Binding a RAP domain-containing protein with an antibody Fv

An aspartate on a short helix sits amid the site considered here, on a RAP domain-containing protein from Emiliania huxleyi. Aromatic residues precede it, and a loop leads on to a helix bearing lysine and arginine. Every structure and outcome here is a computed prediction, with no experiment behind it.

Target: MQDTQVTISEFQRSVAVALAAVQHGFEEEHLEPRTGYSIDLALPSSRVAVEVDGPSHFLLPDGRGVRKPNGSTLLKRRLLAAAGWRVISVPFYEWDGFATAKERQTYLQGAVAPLLG

Starting Fv: VH: QVQLKQSGPGLVAPSQSLSITCTVSGFSLTDRGVSWVRQPPGKGLEWLGVIKINGYTYYNSALKSRLTISKDNSKSQVFLKMNSLQSEDTARYYCASQDTFRLIMDYWGQGTSVTVSA VL: DVLMTQSPLSLPVSLGDQASISCRSSQSLLYSKGINVLEWYLQKPGQSPKLLIYKASNRASGVPNRFSGSGSGTDFTLKISRVEAEDLGVYYCFQNMEDPLTFGGGTKLEIK

The two are predicted to dock like this:
């Protein structure tokens, strides 16, 4: 439990730092009033939700390492979408796949920019 | 305690291949990446590449055609292979753990001295 | 490529002196407000490199507070407020902003 929460804190901060490199004016831990969910990184004016999905958001990997979102994660995404949010998921295992800070920046820019316009 | 222990040959003939094994303990290769760095005698450090937790690899572009990094998660081993060795590849080769979120090389192996002799 | 230039190449000191080591990058390492993607490593004689500083100013675990990093953009400094014998060795700056990842050429801290 404690190691997982520390890992999520470091993970979310690393995503927030990269998002700040390409986007102004996002809120951390935004309470969404219609669903009651806390959005990890929110762009309320554009209704874009960036969800930082740590290990607890996935079922245990199978023997081939495949990771599927758990039911509560899928439900959150659906309910946020129904409330008018466009949801971007940043899974921890994809985030690890970037070797440089610039690759992280490029990933977020590519994911977020089309949704703003 | 996090440890990275290296094994591999010390002397390699020109044009041959180098293989070094990095065996890790104190963490899982599903939780951390492993980077490779080399240091020619009396010279500075050169980053070679990294293998990430999901198995993706990145290589120094100058060496990309000759490098392969792979791993076996169940054996806690990471492998560096370099082909077509030349005298300029004489160096001490290090593996280092890479923190997934901060991208830092926080724990280093002891290094493997590799000499490419004519 | 991001070229990392360190100065001086050799820094002779007496124990107890303050030391200051400079690193300049050919491109900005400012990633986001207040965050620079710049690390410092120490390689003591006969040893593997060890991380000292990340994000330009954050000390790694176990690093004494006499080490401090500063700078932003293209100019960075590592300071040692009072040099001890275990601080001797070669200091390298390192960037992981973009591929290829590059080290500086090193600064040797040695006894005067």

Binder residues are marked VH or VL and numbered sequentially along each chain; unmarked residues belong to the target. Each step edits the parent, the best design so far.

Step 1. After VH K52L + VL E98A, the binder is predicted to lose affinity relative to the parent. VH K52, in CDR-H2, forms a salt bridge with D96 and hydrogen-bonds to its backbone, while VL E98, in CDR-L3, pairs with K102. Neither replacement can form an ion pair, a plausible cause, but the variant has no reliable pose and the edits cannot be separated.

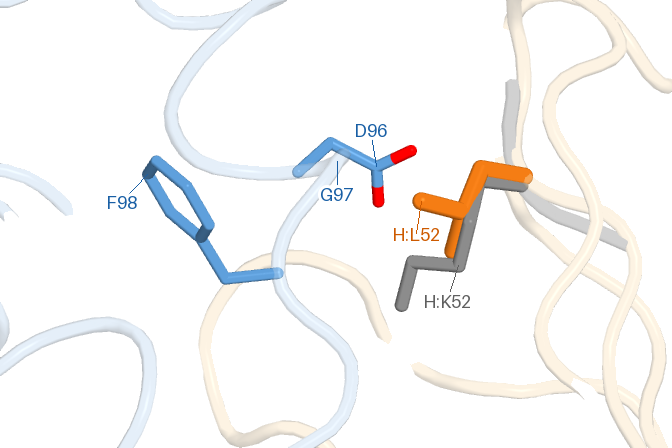
VH K52L is overlaid on the parent's pose near D96, G97 and F98, with the old side chain gray, the new one orange and target residues blue. Here and below, any dashes link polar atoms that lie close in one sampled model; a bond that most other predictions lack is treated as absent in the text.

Step 2. The modelled interaction between the target and the VL N96T + VL L101S variant suffers. In CDR-L3, VL N96 makes a backbone-to-backbone hydrogen bond with A101, and VL L101 grazes A99 and T100. Neither side chain does much directly, so the contacts leave the loss unexplained, and the variant's placement is uncertain.

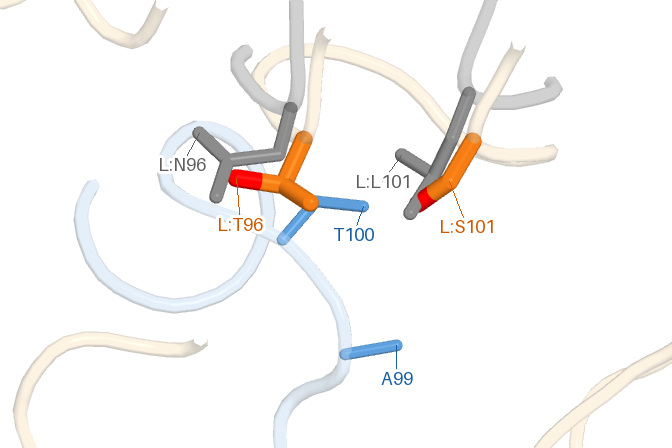
VL N96T + VL L101S is shown near A99 and T100.

Step 3. VH K52R amounts to a neutral change in the prediction. Arginine keeps the salt bridge and backbone hydrogen bond to D96, and neighbouring CDR-H2 residues gain contacts. It also comes close to the like-charged R104, which may cancel any benefit. The parent keeps lysine.

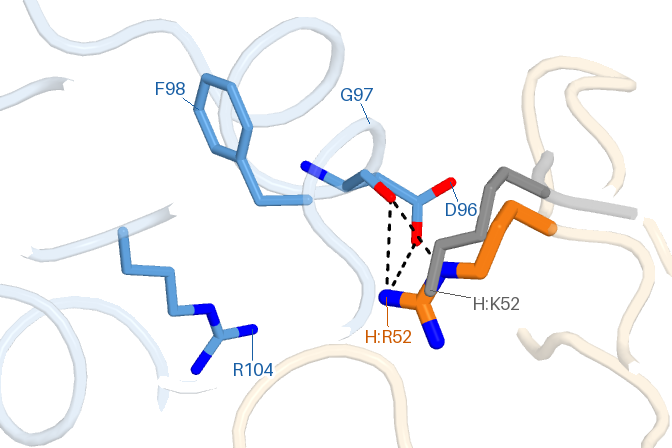
VH K52R is shown with D96, G97, F98 and R104.

Step 4. Once VL Y31V is made, the predicted interaction is strengthened. The CDR-L1 tyrosine lies against V17, A18, A101 and Q105 and hydrogen-bonds to the A101 backbone, whereas valine packs only on V17. Lost contacts do not explain a gain, though a compact hydrophobic group may fit more easily between these helices. The edit is carried forward.

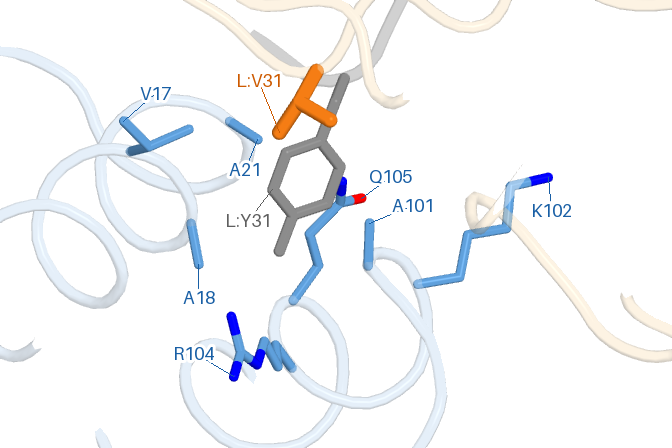
VL Y31V is shown with V17, A18, A101 and Q105.

Step 5. After VH Y56H, the binder is expected to match the parent in affinity. Either ring only brushes G97, so this CDR-H2 position appears to have little at stake in the current pose. Tyrosine stays.

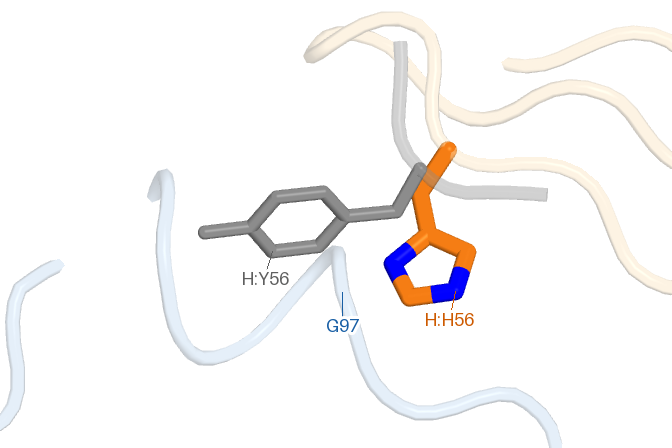
VH Y56H is shown beside G97.

Step 6. The computed interaction with the VH F101Y variant is essentially unaffected. The CDR-H3 ring still packs on E10 and F11, and its backbone still bonds to R104, but it trades T7 and F92 for W95, while CDR-H2 loses some contact with D96 and F92. The patch seems to accept either aromatic, and phenylalanine is retained.

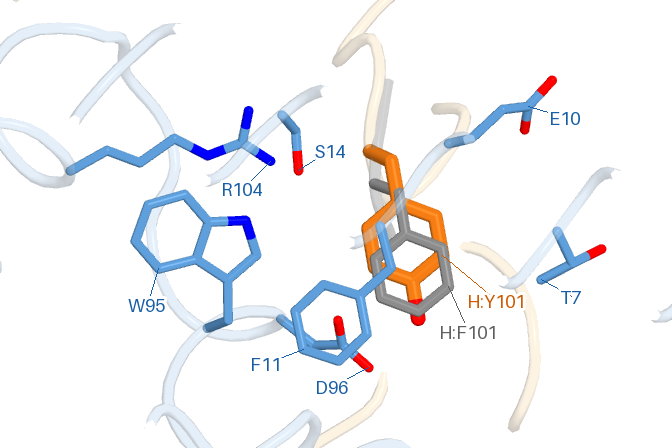
VH F101Y is shown with T7, E10, F11, W95 and R104.

Step 7. VL V31A is a predicted setback. Alanine gives up the packing on V17 and gains a hydrogen bond from its backbone to Q105. Together with step 4, this suggests a preferred size: enough side chain to reach V17, but less than a tyrosine.

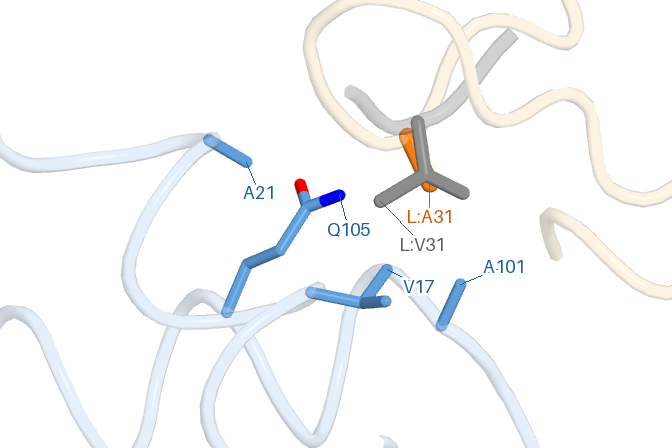
VL V31A is shown with V17, A21, A101 and Q105.

Step 8. Once VH Y56T + VH L103V is made, the modelled interaction is severely undermined. VH Y56 only skims G97, but VH L103, in CDR-H3, rests on T100 and R104. A shorter, beta-branched valine may fail to reach them, although either edit could be responsible and no dependable pose emerges.

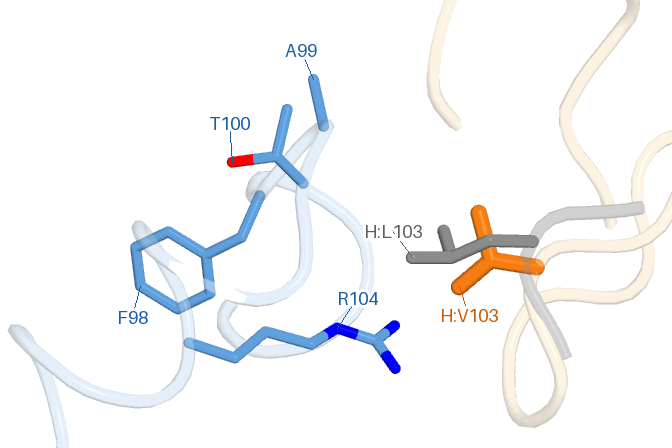
VH L103V is shown with F98, A99, T100 and R104.

Step 9. After VL I35P + VL D99E, predicted affinity falls below the parent's. VL I35 shares V17 with VL V31, while VL D99 makes only glancing contact with T100. Proline could remove that packing and distort CDR-L1, but the pose is too uncertain to assign a cause.

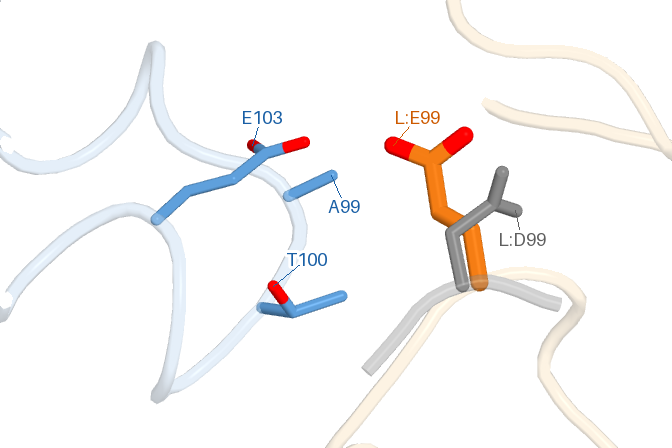
VL D99E is shown with A99, T100 and E103.

Step 10. The predicted interaction with the VL V31T + VL N96D variant suffers greatly. Threonine keeps valine's shape but brings a hydroxyl to the position facing hydrophobic V17, and aspartate adds a charge where the backbone meets A101. Either could be costly to bury; the model offers no trustworthy arrangement to decide between them.

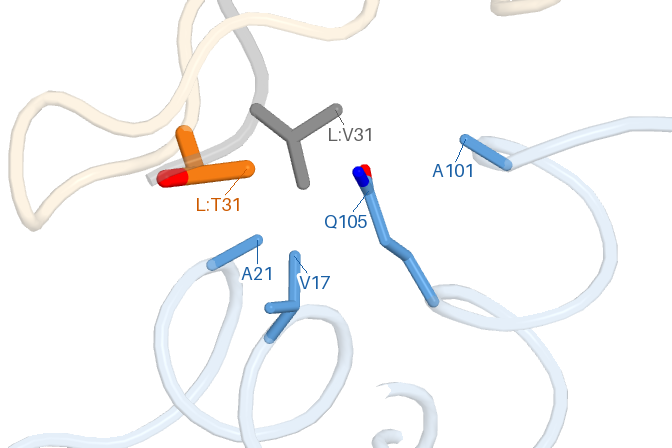
VL V31T is shown with V17, A21, A101 and Q105.

Step 11. VH T100S + VL L101N is computed to be a neutral change. In CDR-H3, serine preserves threonine's hydrogen bond and packing with D96 and its backbone bond to R104, suggesting that the methyl group is dispensable. VL N101 stays as marginal to A99 and T100 as the leucine. Neither edit is kept.

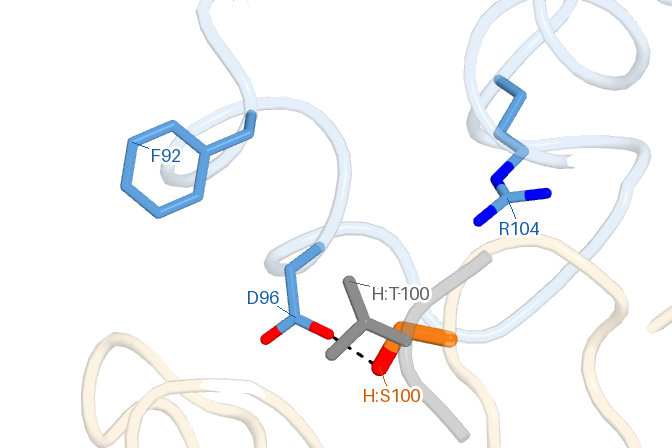
VH T100S is shown with F92, D96 and R104.

Step 12. Once VH Y58D + VL I35L is made, the interaction is predicted to be badly weakened. VH Y58, in CDR-H2, hydrogen-bonds to the G97 backbone and packs on G97, A99 and E103. Aspartate might be repelled by E103, and leucine might fit V17 differently from isoleucine. Without a credible pose, both remain conjectures.

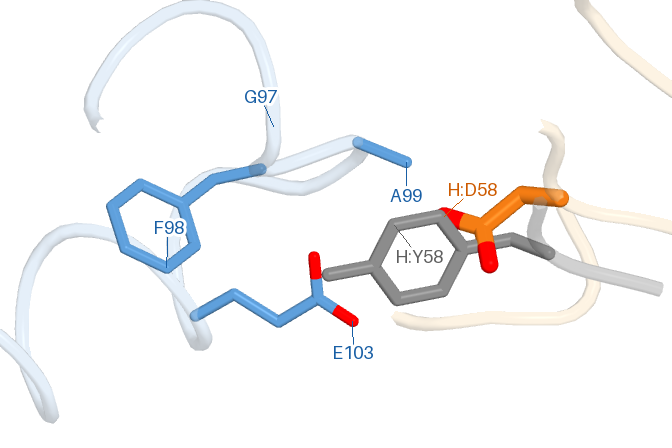
VH Y58D is shown with G97, F98, A99 and E103.

Step 13. After VH N54M + VH R102N, the binder shows a large predicted gain in affinity. VH N54 hydrogen-bonds to R67 and the Y93 backbone; methionine instead packs on F92, Y93 and D96 and bonds to D96 through its backbone. In CDR-H3, VH N102 replaces arginine's packing on E10 with a hydrogen bond. VH Y56 now bonds to the Y93 backbone and VH L103 reaches A99, though VH K52, VH I53 and VH T100 each lose some contact. A flexible nonpolar chain suits an aromatic surface, but the credit belongs to the pair, and both edits are carried forward.

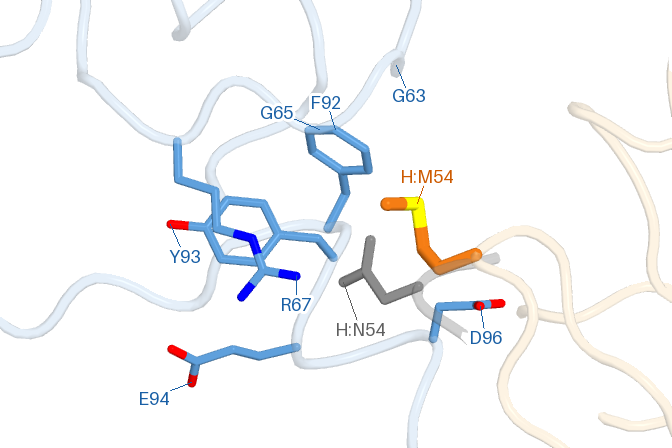
VH N54M is shown with R67, F92, Y93 and D96.

Step 14. The modelled interaction with the VH M54R + VL N96R variant suffers. VH R54 holds only Y93, losing F92 and D96, and VH Y56 loses its grip on Y93, D96 and G97. VL R96 keeps the backbone bond to A101. VH K52 regains its salt bridge with D96, apparently too little to make up for the lost packing.

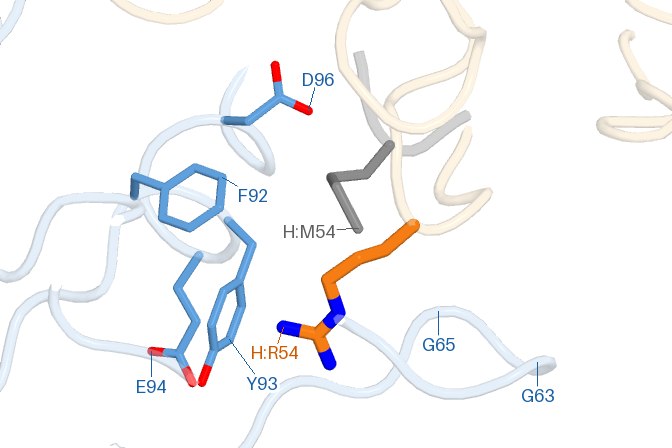
VH M54R is shown with F92, Y93, E94 and D96.

Step 15. VH R32K + VH Y58S is a predicted improvement. VH position 32, in CDR-H1, has no lasting target contact with either side chain. Serine gives up tyrosine's hydrogen bond and packing at G97 and merely grazes A99. VH M54 extends to G63 while VH Y56 leaves D96, so CDR-H2 may settle differently, but the contacts do not clearly explain the gain. Both edits join the parent.

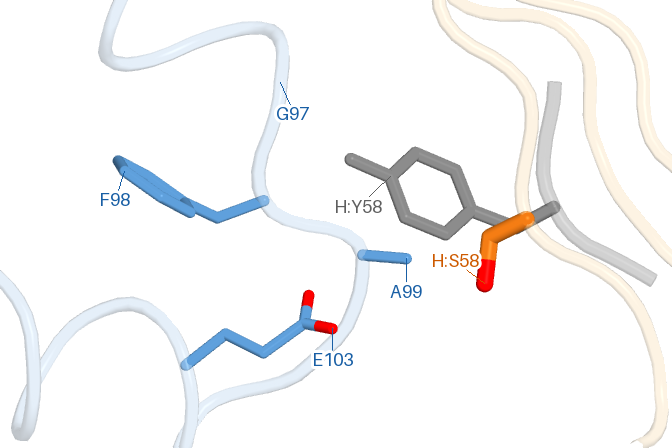
VH Y58S is shown with G97, F98, A99 and E103.

Step 16. Once VH Y56G + VL S32L is made, the computed interaction is sharply undermined. Glycine loses the bond to the Y93 backbone and the packing on G97, and VH T100 loses its hydrogen bond to D96. VL L32, in CDR-L1, packs on A20 just as serine does. The loss of VH Y56, more engaged now than in step 5, is the likelier cause, though it is not isolated.

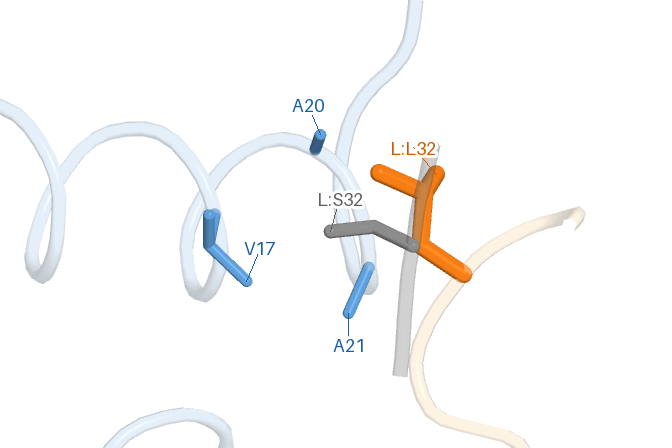
VL S32L is shown with V17, A20 and A21.

Step 17. After VH L103P + VL V31I, the binder is expected to lose much affinity relative to the parent. Proline abandons A99 and T100 and scarcely reaches R104, and VH M54 slips off G63. VL I31 still packs on V17. Suspicion therefore falls on the proline, in keeping with step 8, though both steps pair edits.

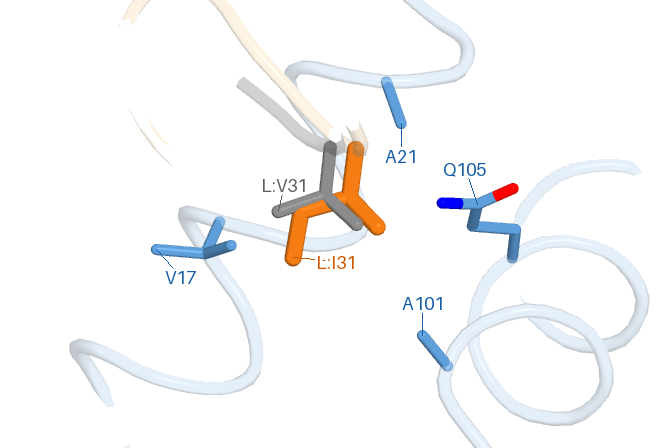
VL V31I is shown with V17, A21, A101 and Q105.

The best design overall comes from step 15 and carries VH R32K + VH N54M + VH Y58S + VH R102N + VL Y31V. It is predicted to bind far better than the starting Fv, with moderate confidence in the modelled interface.

Final Fv: VH: QVQLKQSGPGLVAPSQSLSITCTVSGFSLTDKGVSWVRQPPGKGLEWLGVIKIMGYTSYNSALKSRLTISKDNSKSQVFLKMNSLQSEDTARYYCASQDTFNLIMDYWGQGTSVTVSA VL: DVLMTQSPLSLPVSLGDQASISCRSSQSLLVSKGINVLEWYLQKPGQSPKLLIYKASNRASGVPNRFSGSGSGTDFTLKISRVEAEDLGVYYCFQNMEDPLTFGGGTKLEIK

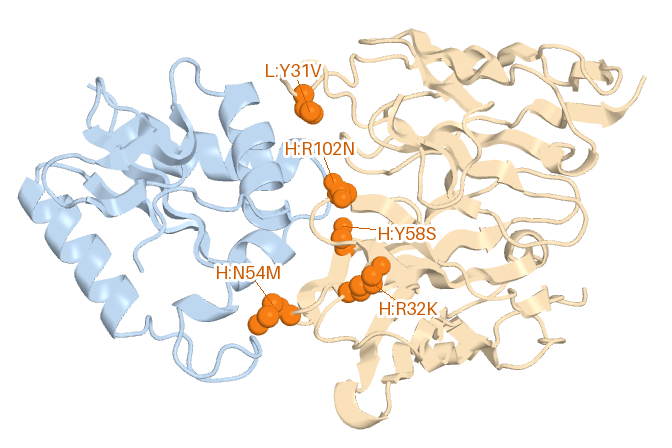
The whole final complex is shown with the target pale blue, the binder pale orange and the side chains that differ from the start as orange spheres.

The predictions favor a binder that surrounds D96, with backbone hydrogen bonds from VH I53 and VH M54, a small hydroxyl side chain at VH 100, and lysine or arginine at VH 52, although the final design has no salt bridge there. Around it they favor methionine at VH 54 against F92 and Y93, tyrosine at VH 56 bonding to the Y93 backbone, an aromatic ring at VH 101 on E10 and F11, and leucine at VH 103 across A99, T100 and R104. In VL, V17 is best met by valine at VL 31, supported by VL I35, while CDR-L3 bonds backbone to backbone with A101 and K102, and VL E98 pairs with K102.

The predictions disfavor tyrosine or alanine at VL 31. On the weaker evidence of paired edits, they also discourage shortening VH L103, removing the ring at VH 56, placing proline at VH 103 or VL 35, putting a charge at VH 54 or VH 58, replacing VL N96, and neutralizing VH K52 and VL E98 together.